Editing an antibody Fv against a Bacillaceae HPr domain-containing protein

The target, an HPr domain-containing protein from Bacillaceae: MKTYFMIQEKIKPAWIQEMVIKANEFEKCQIYLECNALRINAKSQLSMSLLNGMQGVCCVSAHGENSRTAVDALRSLGTKVLN

The starting Fv, numbered sequentially along each chain: VH: QVQLVQSGAEVKKPGSSVKVSCKASGGSISKFIVGWVRQAPGQGLEWVGSVTPKNGNTNYARKFQGRVTITADKSSNIAYMELTSLRFEDTAVYYCARPYITYEGKYIEFYIPAMDVWGQGTTVTVSS VL: QSALTQPPSASGSPGQSVTISCTGTYNDVGYDDYVSWYQQHAGKVPKLMIFEDDQRPSGVPDRFSGSKSGNTASLTVSGLQAEDEADYYCSSDGDDPFTIVFGGGTKLTVL

Modelled complex:
Amino acid sequence: MKTYFMIQEKIKPAWIQEMVIKANEFEKCQIYLECNALRINAKSQLSMSLLNGMQGVCCVSAHGENSRTAVDALRSLGTKVLN
Amino acid sequence: QVQLVQSGAEVKKPGSSVKVSCKASGGSISKFIVGWVRQAPGQGLEWVGSVTPKNGNTNYARKFQGRVTITADKSSNIAYMELTSLRFEDTAVYYCARPYITYEGKYIEFYIPAMDVWGQGTTVTVSS
Amino acid sequence: QSALTQPPSASGSPGQSVTISCTGTYNDVGYDDYVSWYQQHAGKVPKLMIFEDDQRPSGVPDRFSGSKSGNTASLTVSGLQAEDEADYYCSSDGDDPFTIVFGGGTKLTVL
């Protein structure tokens, strides 16, 4: 299950934190971000901090149980937290 | 609304190269991915590759690796696709296209790999 | 190497329903990837008809519907009209980021 987002401006740390928390709600699902050839574990706060200072395209991918729900939840949360 | 207008038809010899332009209006190309699709006469659609104008990153279909270069000039709002070492089978209509945007915000835009806005196409004919 | 297989042709009479299939071969073209459908009239640019398996862009009539089960996506055109005569292509995301794979296309004829 995949979706894509474009980082237009610097991402806030709160966005990263909320996305990590949400990703960890999906215990039987592997969730990764692929950004500029980096594969980032969406459940790892440390790995997700690599998004700091990034611009361009990221691909959110989920594999396992409820992968469609996981991707949809991350997409929905991501749009709200940046406000 | 974003519109994509492409350069005119070209006739090329085998072994030469072609560079097709795609000018955006109604929006900045730095806000989206520009994709390239071709269609040989009587054939189906074929993905060539894409560029992310924001940072210059590209992704090329494996068939075109080593022969295609896709670029963007943000200041002119034009994307380009260059195909080298042309062969007879490269005769096709070449389209630029923009993906469907599911959410557009100041900091982040979400989109899918589905082409929503298409250029009018550029016919490239490779003949001796 | 991903491939999407469509029947080369389909036909129906005005007012009937026609279903066009799109099946992955040899590989799952990305796990649980979304499928899109395009309509292309002769000499025209492709038009996006369905995205995310079953969603319609604004302006696409609800007689066009999409579904997916397993590795097979389906486009159904109900209430068939003469203007529906066109080529139809399915597509999905490829193995590499933002690399689109197209099906071979289906020529729909309205009898």
């Amino acid at each position: 299950m995949k979706t894509y987002f474009m980082i237009q401006e610097k991402i806030k740390p709160a966005w990263i934190q909320e996305m990590v928390i949400k990703a960890n709600e999906f215990e039987k699902c592997q969730i990764y971000l692929e950004c500029n050839a980096l594969r980032i574990n969406a459940k790892s706060q440390l790995s997700m901090s690599l998004l700091n200072g990034m611009q361009g395209v990221c691909c959110v991918s989920a594999h396992g149980e409820n992968s469609r729900t996981a991707v949809d939840a991350l997409r929905s949360l991501g749009t709200k937290v940046l406000n | 609304q974003v519109q994509l207008v492409q350069s005119g038809a070209e006739v090329k010899k085998p072994g030469s190269s072609v560079k097709v332009s795609c000018k955006a209006s109604g929006g900045s190309i730095s806000k989206f991915i520009v994709g390239w699709v071709r269609q040989a006469p009587g054939q189906g659609l074929e993905w060539v590759g894409s560029v992310t104008p924001k940072n210059g990153n590209t992704n090329y279909a494996r068939k075109f690796q080593g022969r295609v270069t896709i670029t963007a000039d943000k200041s002119s709002n034009i994307a380009y696709m260059e195909l080298t070492s042309l062969r007879f089978e490269d005769t096709a209509v070449y389209y630029c296209a923009r993906p469907y945007i599911t959410y557009e915000g100041k900091y982040i835009e979400f989109y899918i790999p589905a082409m929503d806005v298409w250029g009018q196409g550029t016919t490239v004919t490779v003949s001796s | 190497q991903s491939a999407l297989t469509q029947p080369p042709s389909a036909s129906g009479s005005p007012g009937q329903s026609v279903t066009i299939s799109c099946t992955g071969t040899y590989n799952d073209v990305g796990y649980d990837d979304y499928v899109s459908w395009y309509q292309q009239h002769a000499g025209k640019v492709p038009k996006l008809m369905i995205f995310e398996d079953d969603q319609r862009p604004s302006g696409v009539p609800d007689r066009f519907s999409g579904s997916k089960s397993g590795n097979t996506a389906s486009l159904t055109v109900s209430g068939l009209q003469a203007e529906d005569e066109a080529d139809y292509y399915c597509s999905s995301d490829g193995d590499d980021p933002f690399t689109i794979v197209f099906g071979g296309g289906t020529k729909l004829t309205v009898l």

Every structure and outcome here came from a computer's prediction of the interface, and none from a laboratory measurement.

Mutant 1. The thing to know about heavy S30->V + light Y34->R is that it was predicted to weaken the interaction with the target. Light Y34 had rested against target M1 and R68. Arginine kept M1 and hydrogen-bonded to the target's K2 backbone, but brought its positive charge near target R75, a plausible penalty. Heavy position 30 stayed marginal, and the whole Fv shifted. The starting design remained the parent, the leading design on which each new mutant was built.

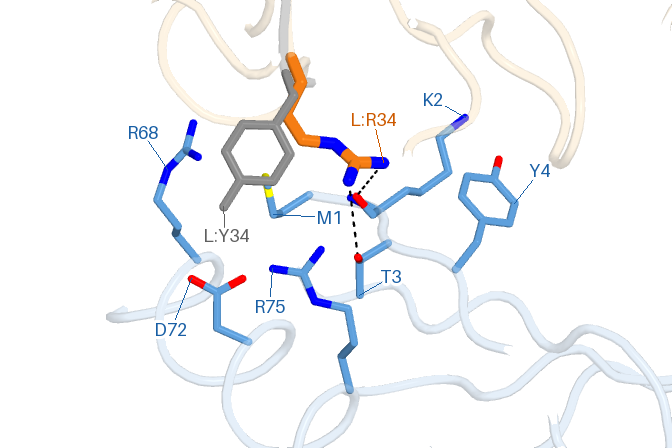
Light Y34->R near target M1, K2, R68 and R75, with the old side chain gray, the new one orange and target residues blue. The close-ups each come from a single predicted structure, whose polar contacts are dashed; the text follows the consensus of the predictions, so the two can differ.

Mutant 2. Computationally, the binder carrying heavy E109->A bound favorably compared with the parent. In CDR-H3, the glutamate had hydrogen-bonded to target Q8 while its backbone paired with target M6. Alanine kept only the backbone pairing, and the backbone of heavy G105 picked up Q8. Perhaps the glutamate's bond had not repaid the cost of drawing a charge out of water. This became the parent.

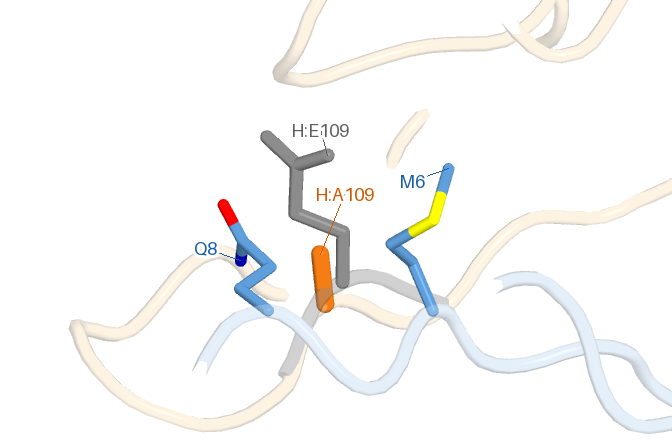
Heavy E109->A beside target M6 and Q8.

Mutant 3. Judged against the parent, the heavy T102->I variant's predicted hold on the target was firmer. Threonine had only grazed target R75, whereas isoleucine settled against it. An arginine has a hydrocarbon stem beneath its charged tip, which probably suited the larger, nonpolar side chain. The edit was carried forward.

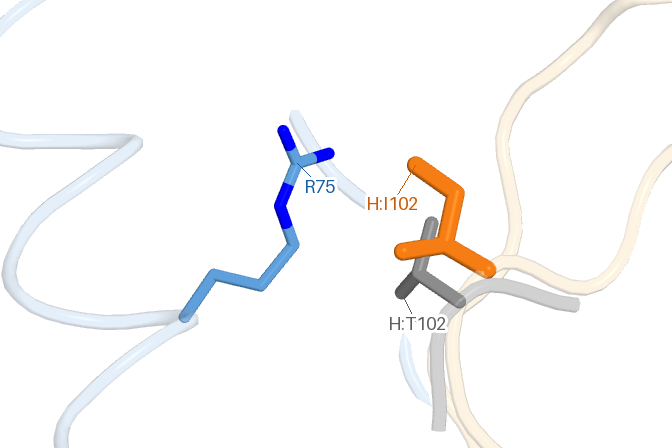
Heavy T102->I beside target R75.

Mutant 4. Heavy Y107->N + light D93->Y was predicted to weaken the interaction. Heavy N107 preserved the backbone bonds to target Q8 and E9, and traded contact with target L82 for a bond to the K10 backbone. Light Y93, in CDR-L3, still lay against target K2 and Y4 but lacked the aspartate's hydrogen bond to Y4. Either loss could have mattered, and neither edit was kept.

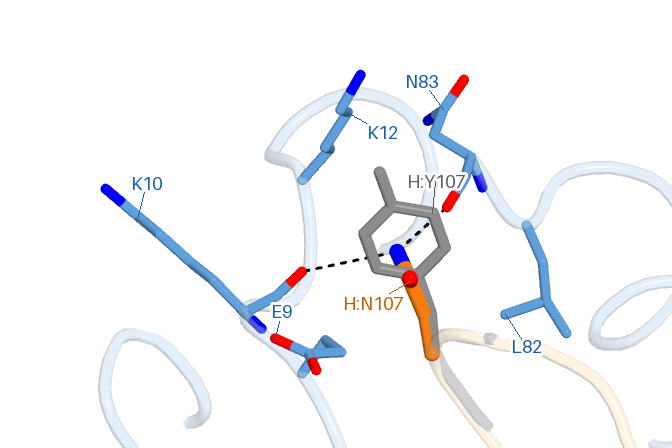
Heavy Y107->N among target E9, K10, K12 and L82.

Mutant 5. Computationally, the binder carrying heavy Y107->P + light F98->Y bound less well than the parent. Proline has no backbone NH to donate, and the backbone bond from heavy 107 to target E9 disappeared. Light Y98 added bonds to the target backbone at E34, V57 and C59, but heavy N55, G105 and K106 all lost hydrogen bonds. Those losses may have outweighed the gains. The parent stood.

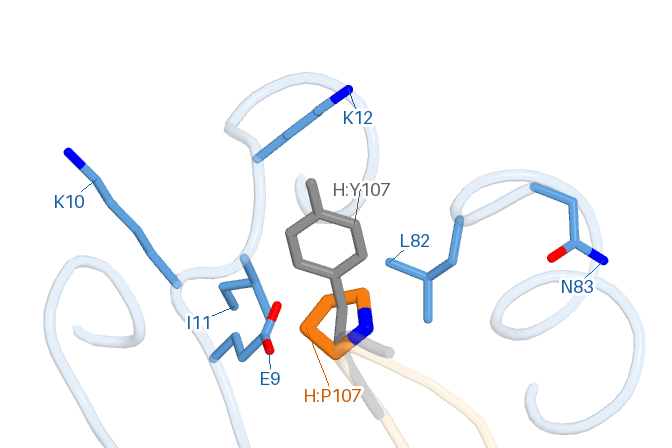
Heavy Y107->P near target E9, K10, I11 and L82.

Mutant 6. Against the parent, the heavy A109->Q + light Y34->W variant had a looser modelled hold. Tryptophan added target V71 to the contacts with M1 and R68. Glutamine restored a side-chain bond to target Q8, while heavy G105 and K106 lost their backbone bonds to it. That echoed mutant 2 and hinted that a long polar residue was unhelpful at heavy 109, although the tryptophan could equally have been responsible. Both were dropped.

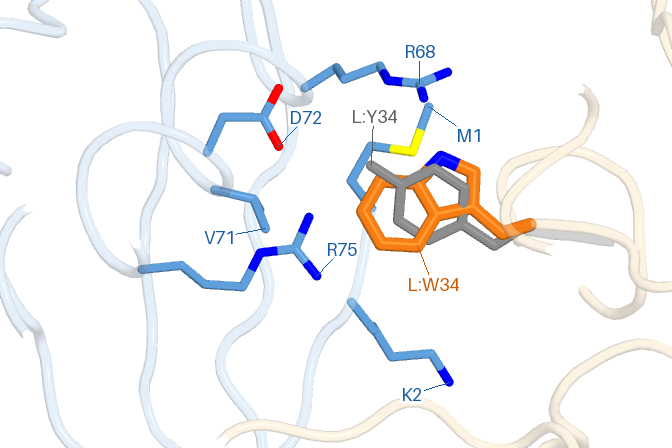
Light Y34->W near target M1, R68 and V71.

Mutant 7. The thing to know about heavy F32->R + light D93->L is that it greatly weakened the predicted interaction. Leucine, like tyrosine before it, stayed against target K2 and Y4 without the hydrogen bond to Y4. Heavy 32 only brushed target M6 before and after. These small changes did not account for so large a drop; replacing an aromatic residue with a charged one may have unsettled CDR-H1. The parent was retained.

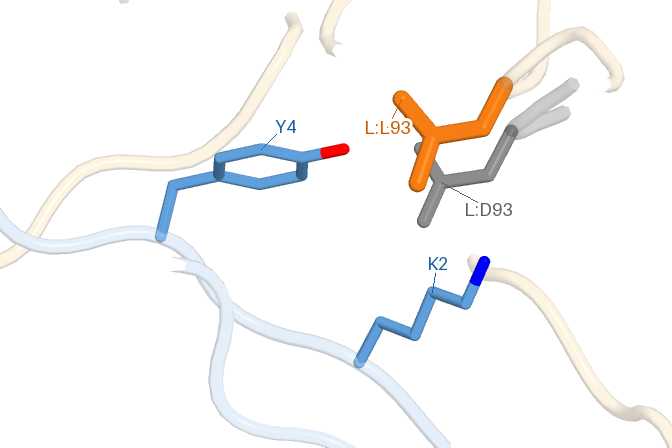
Light D93->L beside target K2 and Y4.

Mutant 8. In the calculation, the binder carrying heavy P53->F + heavy Y107->F bound far less favorably than the parent. F107 kept its backbone bonds but lost target L82. Neither residue at heavy 53 made lasting contact with the target, though nearby heavy N55 lost its bond to the target's Q55 backbone. Removing proline may have altered the CDR-H2 turn, but the pair left that unproven. Neither edit survived.

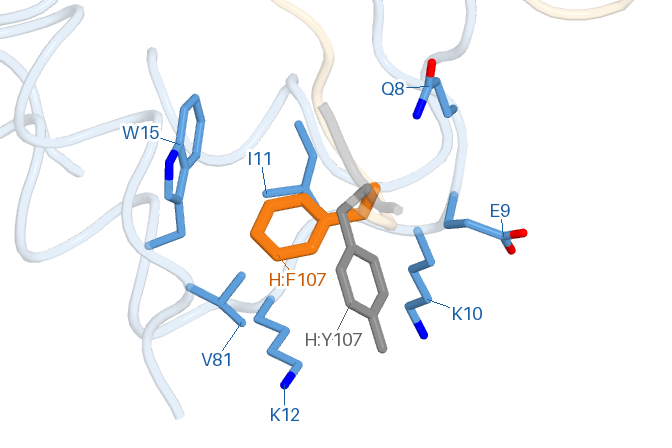
Heavy Y107->F near target Q8, E9, K12 and W15.

Mutant 9. Judged against the parent, the heavy G105->L variant's computed hold was looser. Leucine reached target T79 but gave up glycine's backbone bond to target Q8, and heavy K54 and K106 lost their bonds to Q8 too. Glycine permits backbone angles that other residues resist, so the tip of CDR-H3 may have needed that freedom. Glycine stayed.

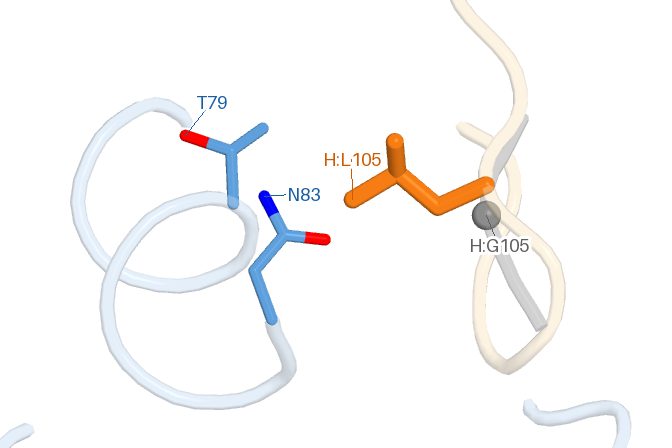
Heavy G105->L near target T79 and N83.

Mutant 10. Light Y34->Q was predicted to strengthen the interaction. This CDR-L1 glutamine kept target M1, let go of R68 and hydrogen-bonded to the K2 backbone. Heavy Y103 also gained target D72 and R75, while heavy N55 and G105 lost bonds. Arginine had reached the same K2 backbone in mutant 1, so the advantage plausibly lay in doing so without a positive charge near R75. This became the parent.

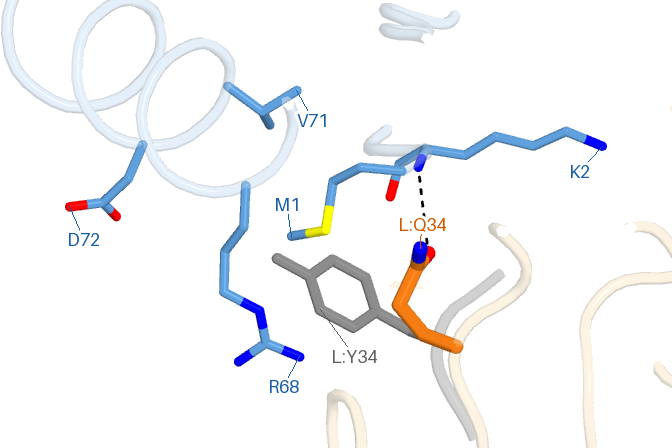
Light Y34->Q near target M1, K2 and R68.

Mutant 11. Computationally, the binder carrying heavy Y111->F + light D33->N compared favorably with the parent. Phenylalanine kept the backbone bonds to target T3 and Y4 and the contacts with Y4, F5 and M6, and added V57. That largely nonpolar patch seemed to suit a ring without a hydroxyl. Light 33 went from no consistent contact to just brushing target K2. Both edits were carried forward.

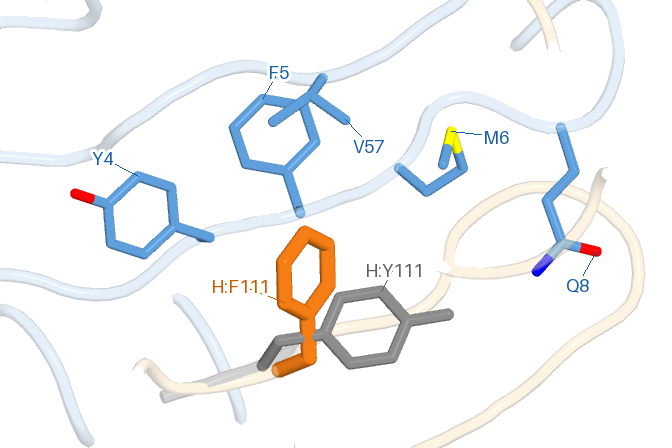
Heavy Y111->F among target Y4, F5, M6 and V57.

Mutant 12. Measured against the parent's model, the heavy F111->Y variant's predicted hold was looser. Restoring the hydroxyl removed the contact with target V57 while leaving the backbone bonds intact. Because light N33 was unchanged, this reversal showed that phenylalanine itself had contributed to the preceding gain, probably by fitting the nonpolar surface better. The parent kept F111.

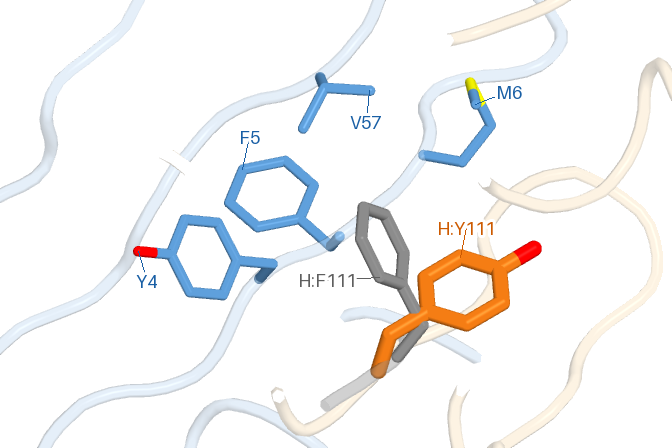
Heavy F111->Y among target Y4, F5, M6 and V57.

Mutant 13. The thing to know about heavy I102->W is that it left the predicted interaction about where it was. Tryptophan leaned on target R75 just as isoleucine had. Together with mutant 3, this suggested that a sizeable nonpolar side chain was useful here and further bulk added little. Isoleucine remained.

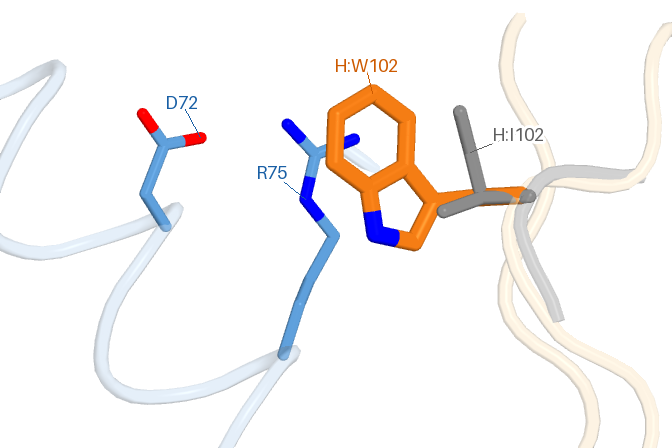
Heavy I102->W near target D72 and R75.

Mutant 14. Computationally, the binder carrying heavy I108->V + light N33->E bound more favorably than the parent. Valine held on to target F5 and W15 but no longer reached I11 or L82. Glutamate turned a glancing contact with target K2 into a salt bridge, its extra length perhaps achieving what the original aspartate had not. That was an appealing explanation, but neither edit was tested alone. The pair became the parent.

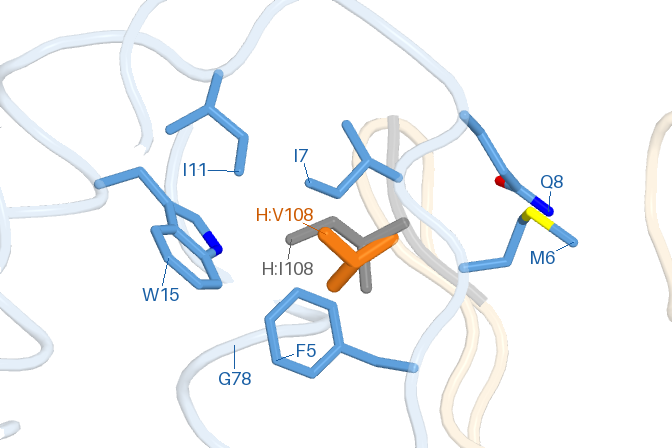
Heavy I108->V near target F5, I11 and W15.

Mutant 15. Judged against the parent, the heavy E104->S variant's modelled hold was neither firmer nor looser. Glutamate had merely skimmed target Q8 and T79, and serine skimmed only T79. Light E52 gained a salt bridge to target R68 without evident benefit. Heavy 104 appeared to contribute little, and the parent stood.

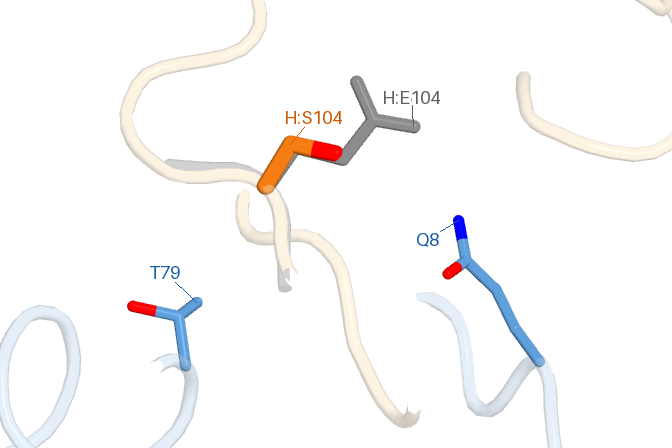
Heavy E104->S near target Q8 and T79.

Mutant 16. Heavy I33->V + heavy Y107->V left the predicted interaction essentially unchanged. Heavy V33 drew back from target V57. Heavy V107 swapped side-chain contacts with target E9, K12 and L82 for I11 and N83, keeping both backbone bonds to Q8 and E9. An aromatic ring therefore seemed dispensable there, and the earlier setbacks involving heavy 107 may have owed something to the accompanying edits. Neither valine was adopted.

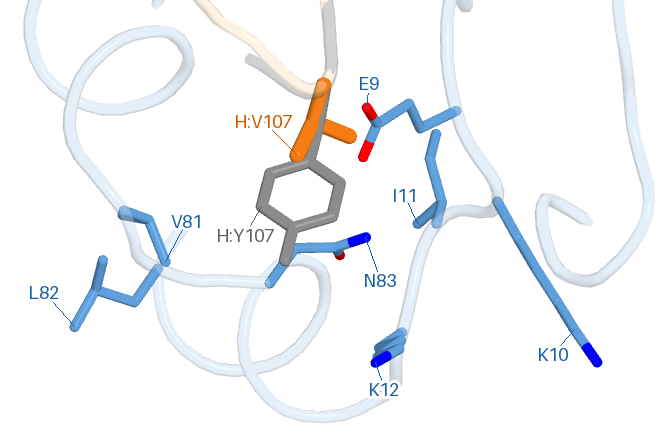
Heavy Y107->V near target E9, I11, L82 and N83.

Mutant 17. In the calculation, the binder carrying heavy T52->V bound comparably to the parent. These side chains are nearly identical in shape, and both sat against target M6 and V57. Shape apparently mattered more than the hydroxyl at this CDR-H2 position. Threonine stayed.

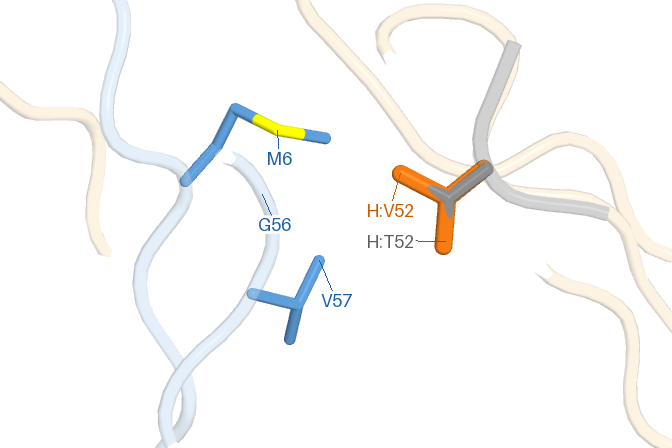
Heavy T52->V beside target M6 and V57.

Mutant 18. Judged against the parent, the heavy V108->Q + heavy F110->Y variant's predicted hold was far looser. Glutamine left target F5 and W15 for T79 and K80. Tyrosine kept target F5 and R75 but lost T3, G78 and T79. The Fv moved on the target, and heavy I102 and Y103 came away from R75. Adding polar groups to this hydrophobic cluster probably disrupted it, though the two effects could not be separated. Both were discarded.

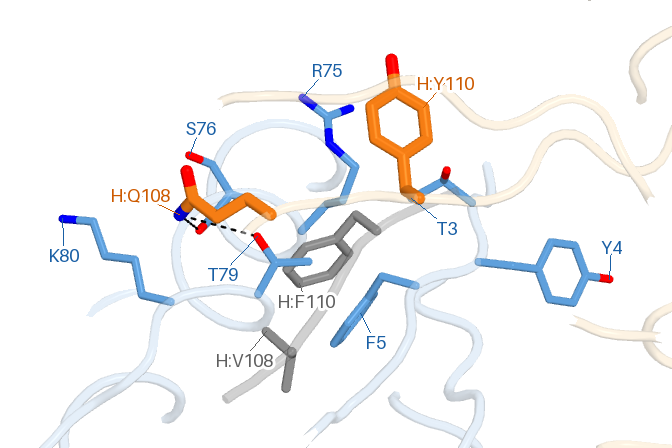
Heavy V108->Q + heavy F110->Y near target F5, R75, T79 and K80.

The best design overall was mutant 14, carrying heavy T102->I + E109->A + Y111->F + I108->V and light Y34->Q, with light D33 changed through asparagine to glutamate. It was predicted to bind far better than the start, with a confidently modelled interface.

Its sequence: VH: QVQLVQSGAEVKKPGSSVKVSCKASGGSISKFIVGWVRQAPGQGLEWVGSVTPKNGNTNYARKFQGRVTITADKSSNIAYMELTSLRFEDTAVYYCARPYIIYEGKYVAFFIPAMDVWGQGTTVTVSS VL: QSALTQPPSASGSPGQSVTISCTGTYNDVGYDEQVSWYQQHAGKVPKLMIFEDDQRPSGVPDRFSGSKSGNTASLTVSGLQAEDEADYYCSSDGDDPFTIVFGGGTKLTVL

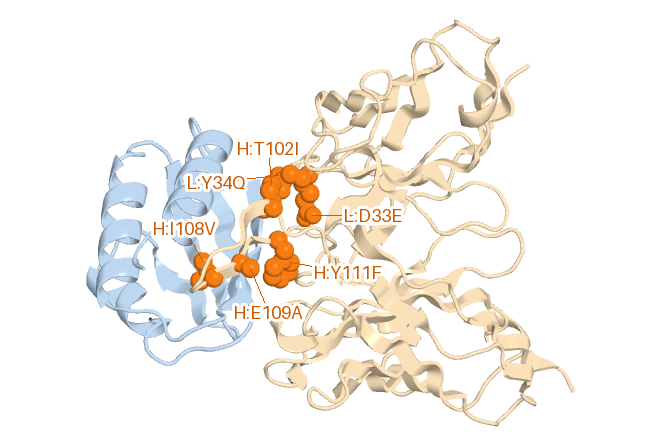
The whole final complex, with the target pale blue, the binder pale orange and side chains that differ from the start as orange spheres.

What did this target want? The predictions favored a CDR-H3 whose backbone paired with target Y4, M6, Q8 and E9 through heavy 111, 109 and 107. Around that pairing they favored nonpolar side chains: valine at heavy 108 against target F5 and W15, phenylalanine at heavy 110 between F5 and the R75 helix, and phenylalanine at heavy 111 reaching V57. Heavy 102 did well with isoleucine or tryptophan against R75, heavy 109 with a small alanine, and heavy 105 with glycine. Heavy 52 and 104 tolerated the substitutions tried.

On the light chain, the favored design met the target's positive charges with acids: E33 and D93 at target K2, E52 at R75 and D53 at R68. Light 34 did best with a neutral glutamine bonding to the K2 backbone.

The predictions argued directly against a hydroxyl on the heavy 111 ring, leucine at heavy 105 and glutamate at heavy 109. More tentatively, because these came in pairs, they argued against polar groups at heavy 108 and 110, proline at heavy 107, a positive charge at light 34, and replacing light D93, heavy F32 or heavy P53.